User: The target is a DUF1893 domain-containing protein from an Oscillospiraceae bacterium.

Target sequence: MSVNLTKAREILAGGGFTFAAFNGETALTDDRRGVKPLLDILDRGETLRGFSAADKVVGKAAAFLYVLLDVNEIYADVISGHALSVLEEHNVHAEYSVLTEAVKNRAGTGFCPMETAVLGENVPESALEKIRAEIIELSRNKN

Starting nanobody: QVQLVESGGGLVQPGRSLRLSCAASGYDISENRVAWYRQAPGKQRELVASISSRGFTEYADSVKGRFTISRDNGKNTVYLQMNSLKPEDTAVYYCNVGVGRYWGQGTQVTVSS

Structure prediction before any mutation:
């Protein structure tokens, strides 16, 4: 485990964060669930090049966003097998504590809607379109 | 003041080749993902090819084996080599950086006998 990844994991563990990243100089943090932290970085026109990231939960959608953000490496508390495959295919080094088949919905009855939305995708740019569409759909279906 | 200038388009016969170039200024392509998209009349813009900062490439199924994306970091330029051109490749081709943030003006490719 690199020095930057070790630091990112310490930051993640030390706060109420869902996401932390470190490049040797700058630390980024976010406490929002899902892909919103990554999508916001992308929407600002920024990258994670040079950063090691630590994340609580990495599903396939987050994996595609990490690839598009050009992250150096990641650690996940929980990673889906689908996410791990995306990261490996794009040569992003991933470490994790727990490997799961897929990220589950809140009720535990099936896959998380975001995981389902990108399950058939293999191209990062195409997956991004599906991710944005699913974010809009989820905001409409508040309970 | 990011500028992307595409060049190399034209009218060619089926089976011929073209090489598109995208010269960038105000943006360092060596640190970023770069993509070629195309848009035919009446169709949505679609990804053709992308190349990551680390050199990993992606291609649309319709162009795999015929098109090659590459870059020359010393010239801050991205290329699309298009071989075995078909009429269905007729489109305006756009260079893109910043994952949809910055676009060139486009260069027309017309494949017709």

Model: All structures and effects on binding here are computed predictions, not measurements.

User: Numbering sequentially along each chain, the binder's Arg33 in CDR1 rests against target Leu68 and forms a salt bridge with Glu125. What does asparagine in place of Arg33 do?

Model: It is predicted to diminish binding, so the starting design remains the template, the best design so far. The mutant has no reliable pose, but a short, neutral amide probably cannot replace arginine's reach and charge.

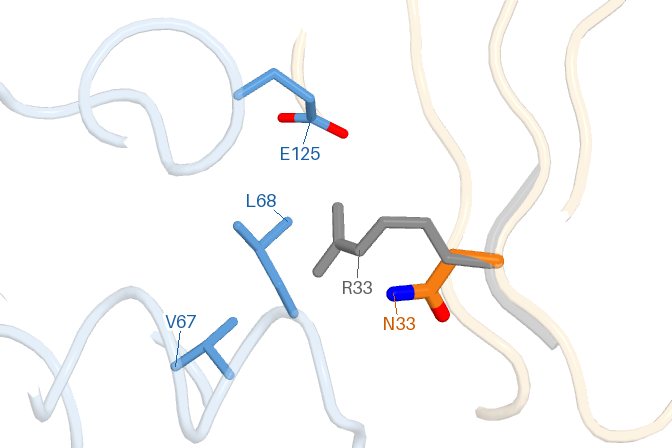
Asparagine (orange) in place of Arg33 (gray), overlaid on the template's pose, with target Val67, Leu68 and Glu125 in blue. In every panel, a dashed line is a polar contact in that particular model; only those that persist from model to model count as bonds in the text.

User: Ser50 in CDR2 hydrogen-bonds to target Glu125. What about alanine in place of Ser50?

Model: That is a predicted loss, with the binder's placement uncertain. Alanine lacks only the hydroxyl, which suggests that the hydrogen bond matters.

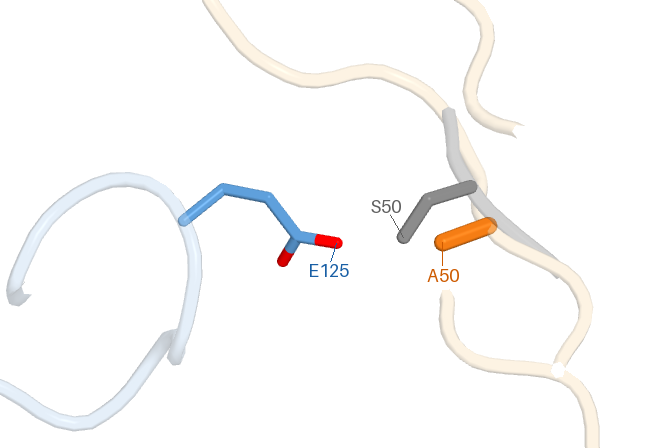
Alanine in place of Ser50, with target Glu125.

User: And lysine in place of Ser50, facing the same glutamate?

Model: Lysine is also predicted to diminish binding, and its contacts cannot be assigned. Its charge complements target Glu125, but the long chain may not fit where a small hydroxyl does.

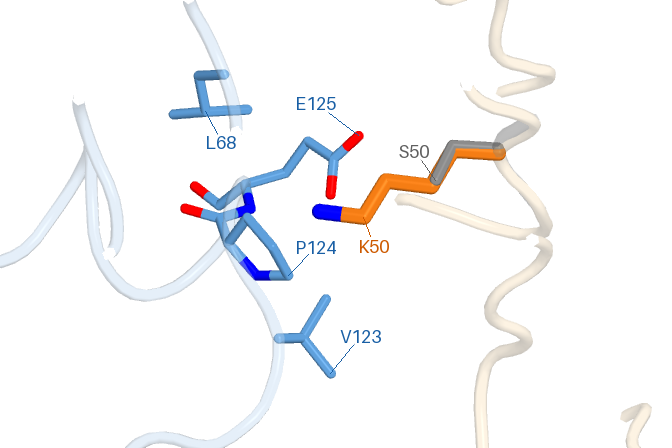
Lysine in place of Ser50, overlaid on the template's pose near target Leu68, Pro124 and Glu125.

User: Arg54 in CDR2 hydrogen-bonds to the backbone of target Val71 and Asn91. How does glycine in place of Arg54 fare?

Model: The result is a predicted loss, without a dependable pose. Glycine has no side chain to reach that backbone and may also loosen the loop.

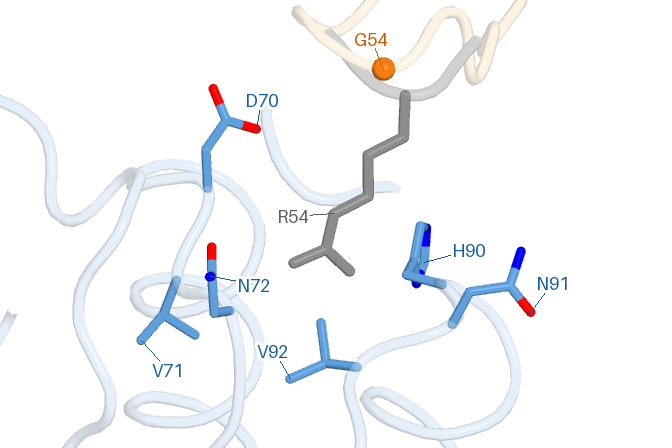
Glycine in place of Arg54, with target Asp70, Val71 and Asn91.

User: Asn32 in CDR1 only grazes target Thr47 and Arg49. What happens with glutamate in place of Asn32?

Model: It is predicted to boost binding, and this mutant becomes the template. Glu32 forms a salt bridge with target Arg49. Meanwhile, Arg101 in CDR3 loses its hydrogen bond to the backbone of target Arg44 and its contact with Gly45, a cost the new charge pair apparently outweighs.

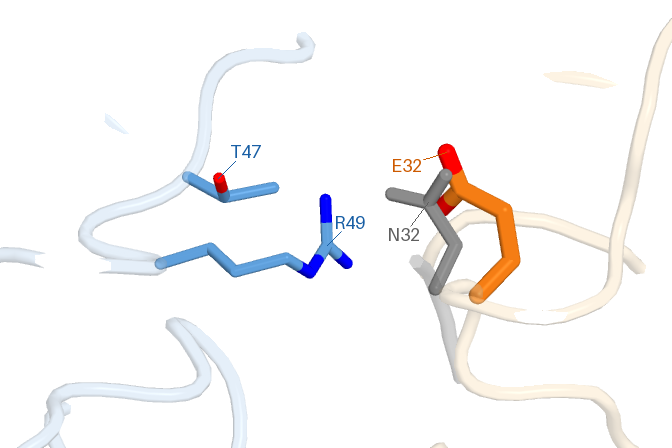
Glutamate in place of Asn32, with target Thr47 and Arg49.

User: What about valine in place of Arg33 together with isoleucine in place of Phe56? Arg33 meets target Leu68 and Glu125, while Phe56 in CDR2 lies against target His90 and Asn91.

Model: The pair gives a large predicted loss and no trustworthy pose. Removing the salt bridge to Glu125 is a plausible cause, as with asparagine, but this mutant cannot separate the two substitutions.

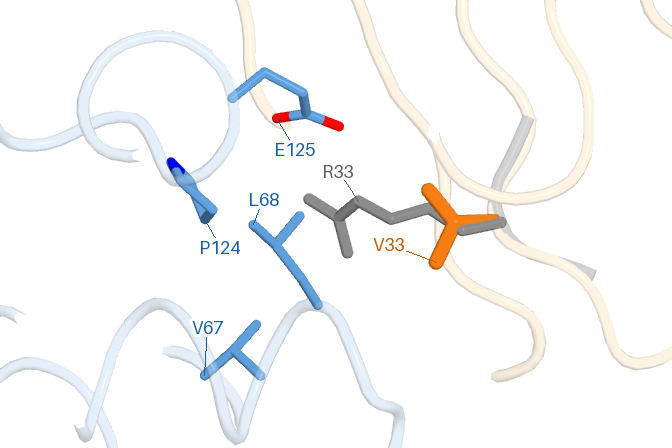
Valine in place of Arg33, overlaid on the template's pose near target Leu68 and Glu125.

User: Glu58 in CDR2 hydrogen-bonds to target His90 and sits against it and Pro124. What does tyrosine in place of Glu58 do?

Model: It is predicted to diminish binding sharply, leaving the placement unresolved. A bulky ring may be unable to reproduce the carboxylate's hydrogen bond to His90.

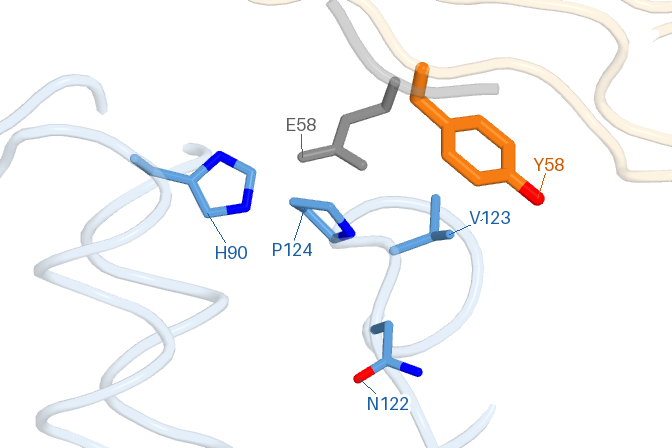
Tyrosine in place of Glu58, with target His90, Val123 and Pro124.

User: Glu31 in CDR1 leans on target Arg49 and bonds to it through its own backbone. What about arginine in place of Glu31?

Model: This brings a large predicted gain, so Arg31 joins Glu32 in the template. The backbone hydrogen bond and packing persist, and a positive charge now sits close to target Arg49. That would ordinarily be unfavorable, so the contacts do not explain the gain.

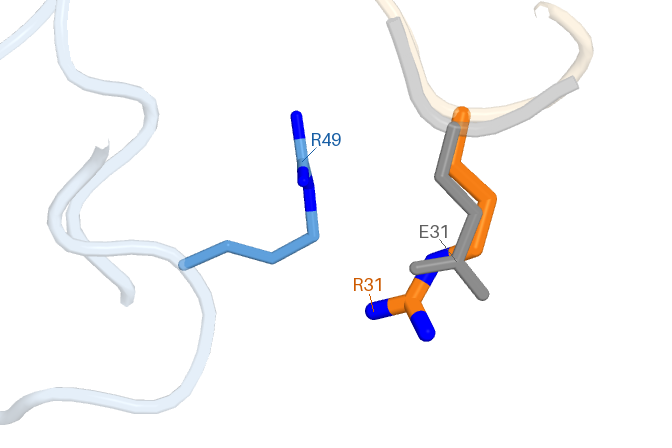
Arginine in place of Glu31, with target Arg49.

User: The binder's Arg54 now has a salt bridge to target Asp70, besides its bonds to the Val71 and Asn91 backbone. How does serine in place of Arg54 compare?

Model: It shows a large predicted loss, and no clear pose emerges. Serine can hydrogen-bond, but it is uncharged and probably too short to span those partners.

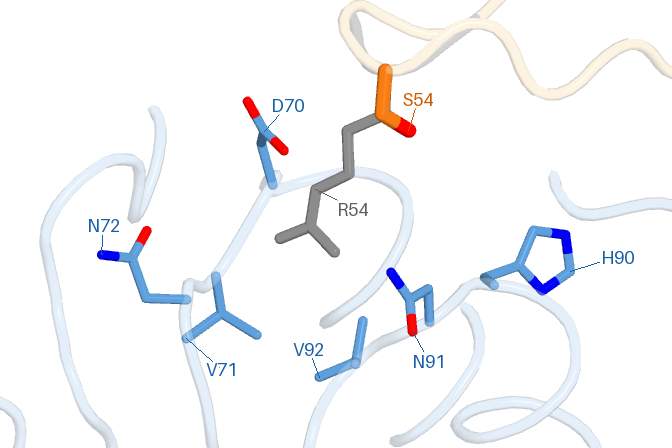
Serine in place of Arg54, overlaid on the template's pose near target Asp70, Val71 and Asn91.

User: Tyr59 in CDR2 just brushes target Val123. What comes of asparagine in place of Tyr59?

Model: Predicted binding is essentially unchanged, and the template keeps tyrosine. Asn59 has equally little contact with Val123, while neighboring Glu58 gains packing against target His90. Position 59 seems to contribute little directly.

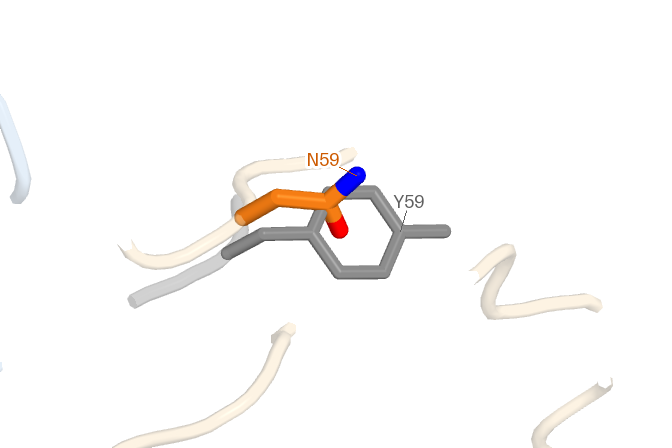
Asparagine in place of Tyr59, with no target residue near enough to be drawn.

User: Ser53 in CDR2 hydrogen-bonds to target Asp70. What about arginine in place of Ser53?

Model: That is a predicted loss. Arg53 makes a salt bridge with Asp70 but also approaches target Arg49, against which the binder's Arg31 no longer packs. Repulsion among these arginines may cost more than the bridge provides.

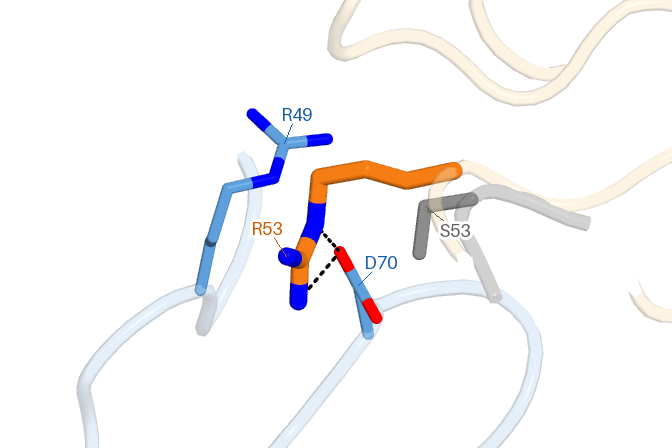
Arginine in place of Ser53, with target Arg49 and Asp70.

User: Ala35 in CDR1 hardly reaches target Glu125. What does lysine in place of Ala35 do?

Model: It is predicted to diminish binding greatly. No pose is reliable, but lysine may crowd the binder's Arg33, Leu47 and Ser50, which already surround that glutamate.

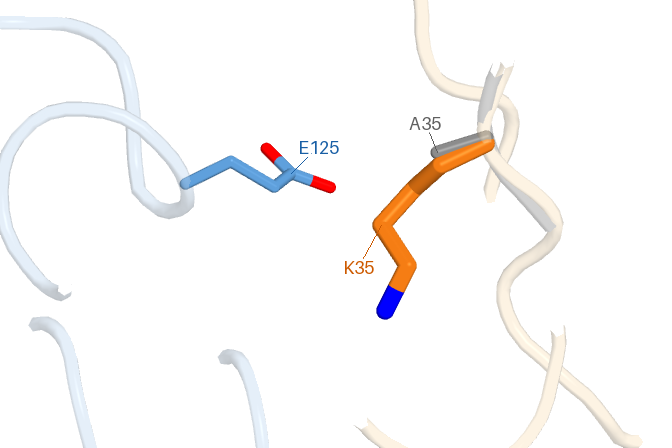
Lysine in place of Ala35, overlaid on the template's pose near target Glu125.

User: What about isoleucine in place of Phe56 with phenylalanine in place of Tyr59? Phe56 currently rests on target Asn91, and Tyr59 skims target Val123.

Model: Together they are predicted to boost binding, and both enter the template. Ile56 lies against target His90, while Phe59 stays at the fringe of Val123. A better fit of the branched side chain is plausible, though neither substitution is tested alone.

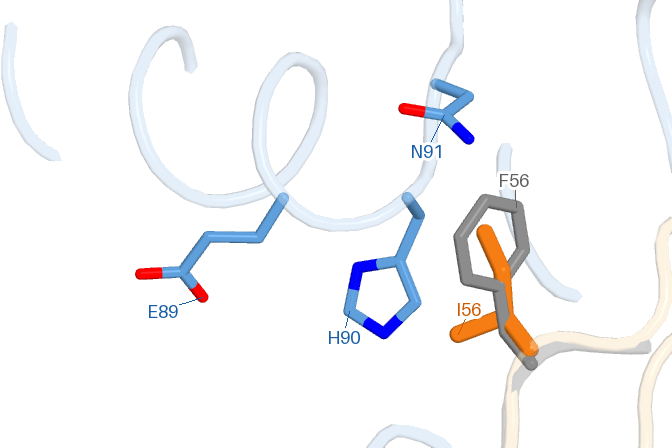
Isoleucine in place of Phe56, with target Glu89, His90 and Asn91.

User: The binder's Arg31 contacts target Arg49, and its Arg33 still meets target Leu68 and Glu125. How does aspartate in place of Arg31 fare alongside methionine in place of Arg33?

Model: The predicted loss is large, with no settled pose. Methionine cannot form the salt bridge to Glu125, and aspartate returns an acid to position 31, where glutamate fared less well than arginine. Either or both could be responsible.

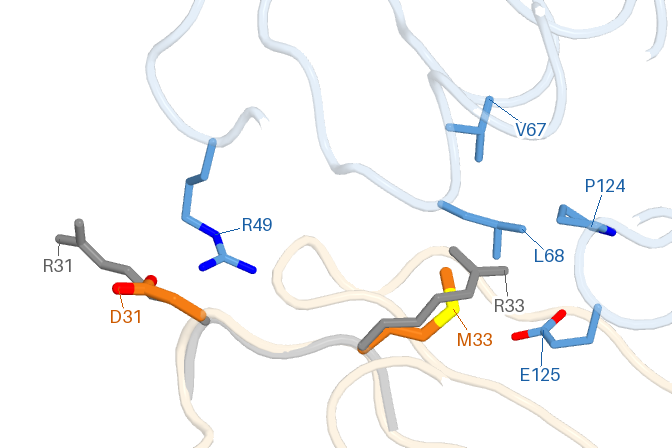
Aspartate in place of Arg31 and methionine in place of Arg33, overlaid on the template's pose near target Arg49, Leu68 and Glu125.

User: The binder's Glu58 now rests on target Val123 and Pro124 while hydrogen-bonding to His90. What about leucine in place of Glu58?

Model: Leucine is predicted to diminish binding. It sits against His90 and Pro124, but nonpolar contact apparently does not make up for the missing hydrogen bond.

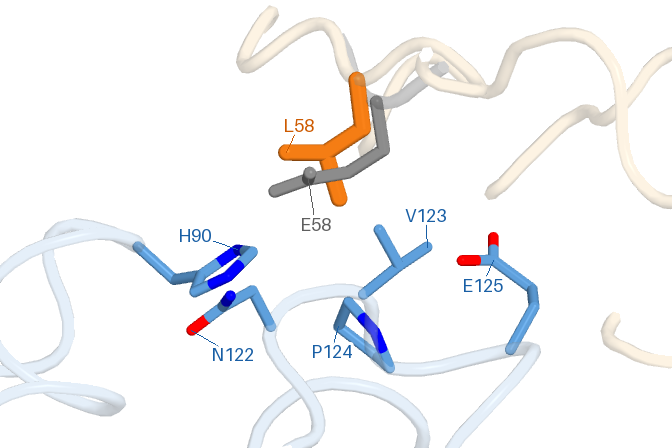
Leucine in place of Glu58, with target His90, Val123 and Pro124.

User: And phenylalanine in place of Glu58, the partner of target His90, plus tryptophan in place of Phe59, which grazes target Val123?

Model: This mutant shows a large predicted loss. Phe58 contacts target Glu89, His90 and Pro124 without the hydrogen bond, and Trp59 remains marginal. The result resembles that of tyrosine at 58, though tryptophan may share the blame.

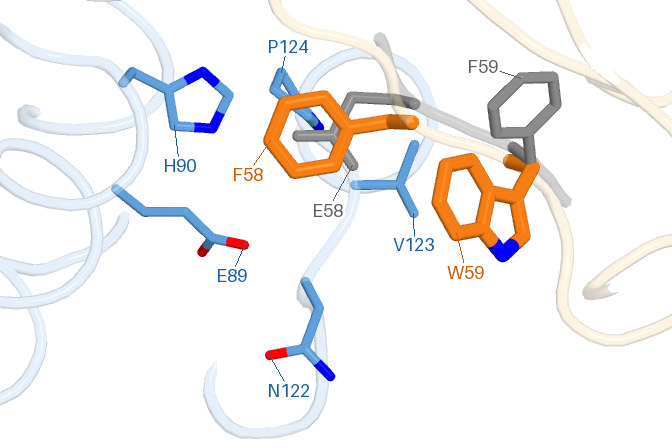
Phenylalanine in place of Glu58 and tryptophan in place of Phe59, with target Glu89, His90, Val123 and Pro124.

User: What does tyrosine in place of Arg54 do, given the arginine's links to target Asp70, Val71 and Asn91?

Model: It is predicted to diminish binding steeply, and its contacts are uncertain. Since glycine and serine also fall short, the position likely needs arginine's charge and hydrogen-bond donors as well as its length.

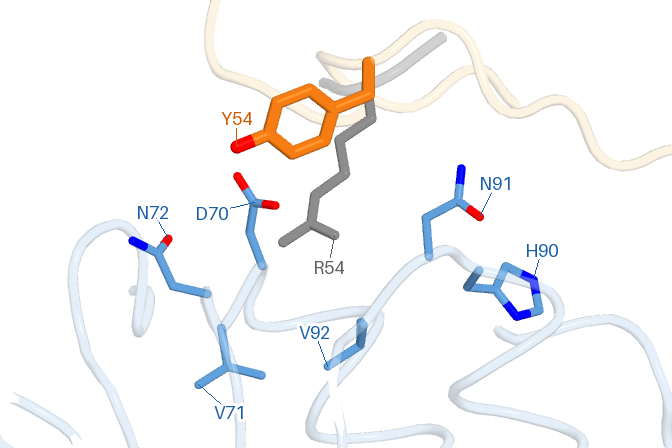
Tyrosine in place of Arg54, overlaid on the template's pose near target Asp70, Val71 and Asn91.

User: Which design is best overall, and what does this target want from a binder?

Model: The best carries Arg31, Glu32, Ile56 and Phe59, for a large predicted gain over the start and a confidently modelled interface.

Final nanobody: QVQLVESGGGLVQPGRSLRLSCAASGYDISRERVAWYRQAPGKQRELVASISSRGITEFADSVKGRFTISRDNGKNTVYLQMNSLKPEDTAVYYCNVGVGRYWGQGTQVTVSS

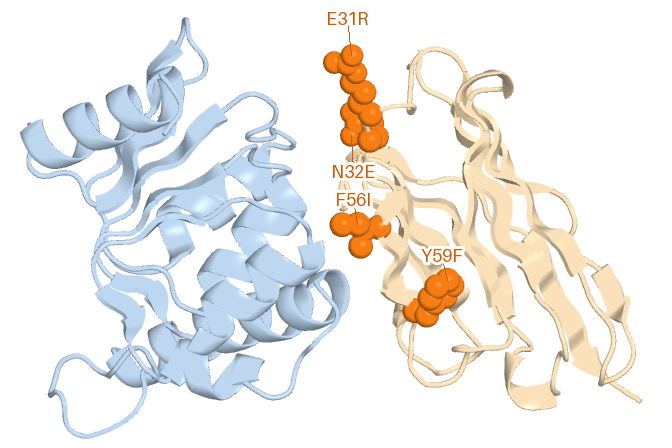
The final complex, with the target pale blue, the binder pale orange and side chains that differ from the start as orange spheres.

The predictions favor a largely polar interface carried by CDR1 and CDR2. The binder's Arg33 and small, hydroxyl-bearing Ser50 hold target Glu125. Its Arg54 engages target Asp70 and the backbone of Val71 and Asn91, its Glu58 hydrogen-bonds to target His90, and its Glu32 pairs with target Arg49. Arginine is preferred at 31 for reasons the contacts leave open, and isoleucine at 56 is favored together with phenylalanine at 59. Framework Leu47 lies against target Val123 and Glu125, and Val99 in CDR3 against target Leu42 and Leu68, although no mutant tests either.

The predictions disfavor replacing the binder's Arg33 or Arg54, and trading its Glu58 for a nonpolar or aromatic side chain. They also favor keeping binder positions 35, 50 and 53 small: a long, basic side chain at each brings a predicted loss, even with an acidic target residue close by.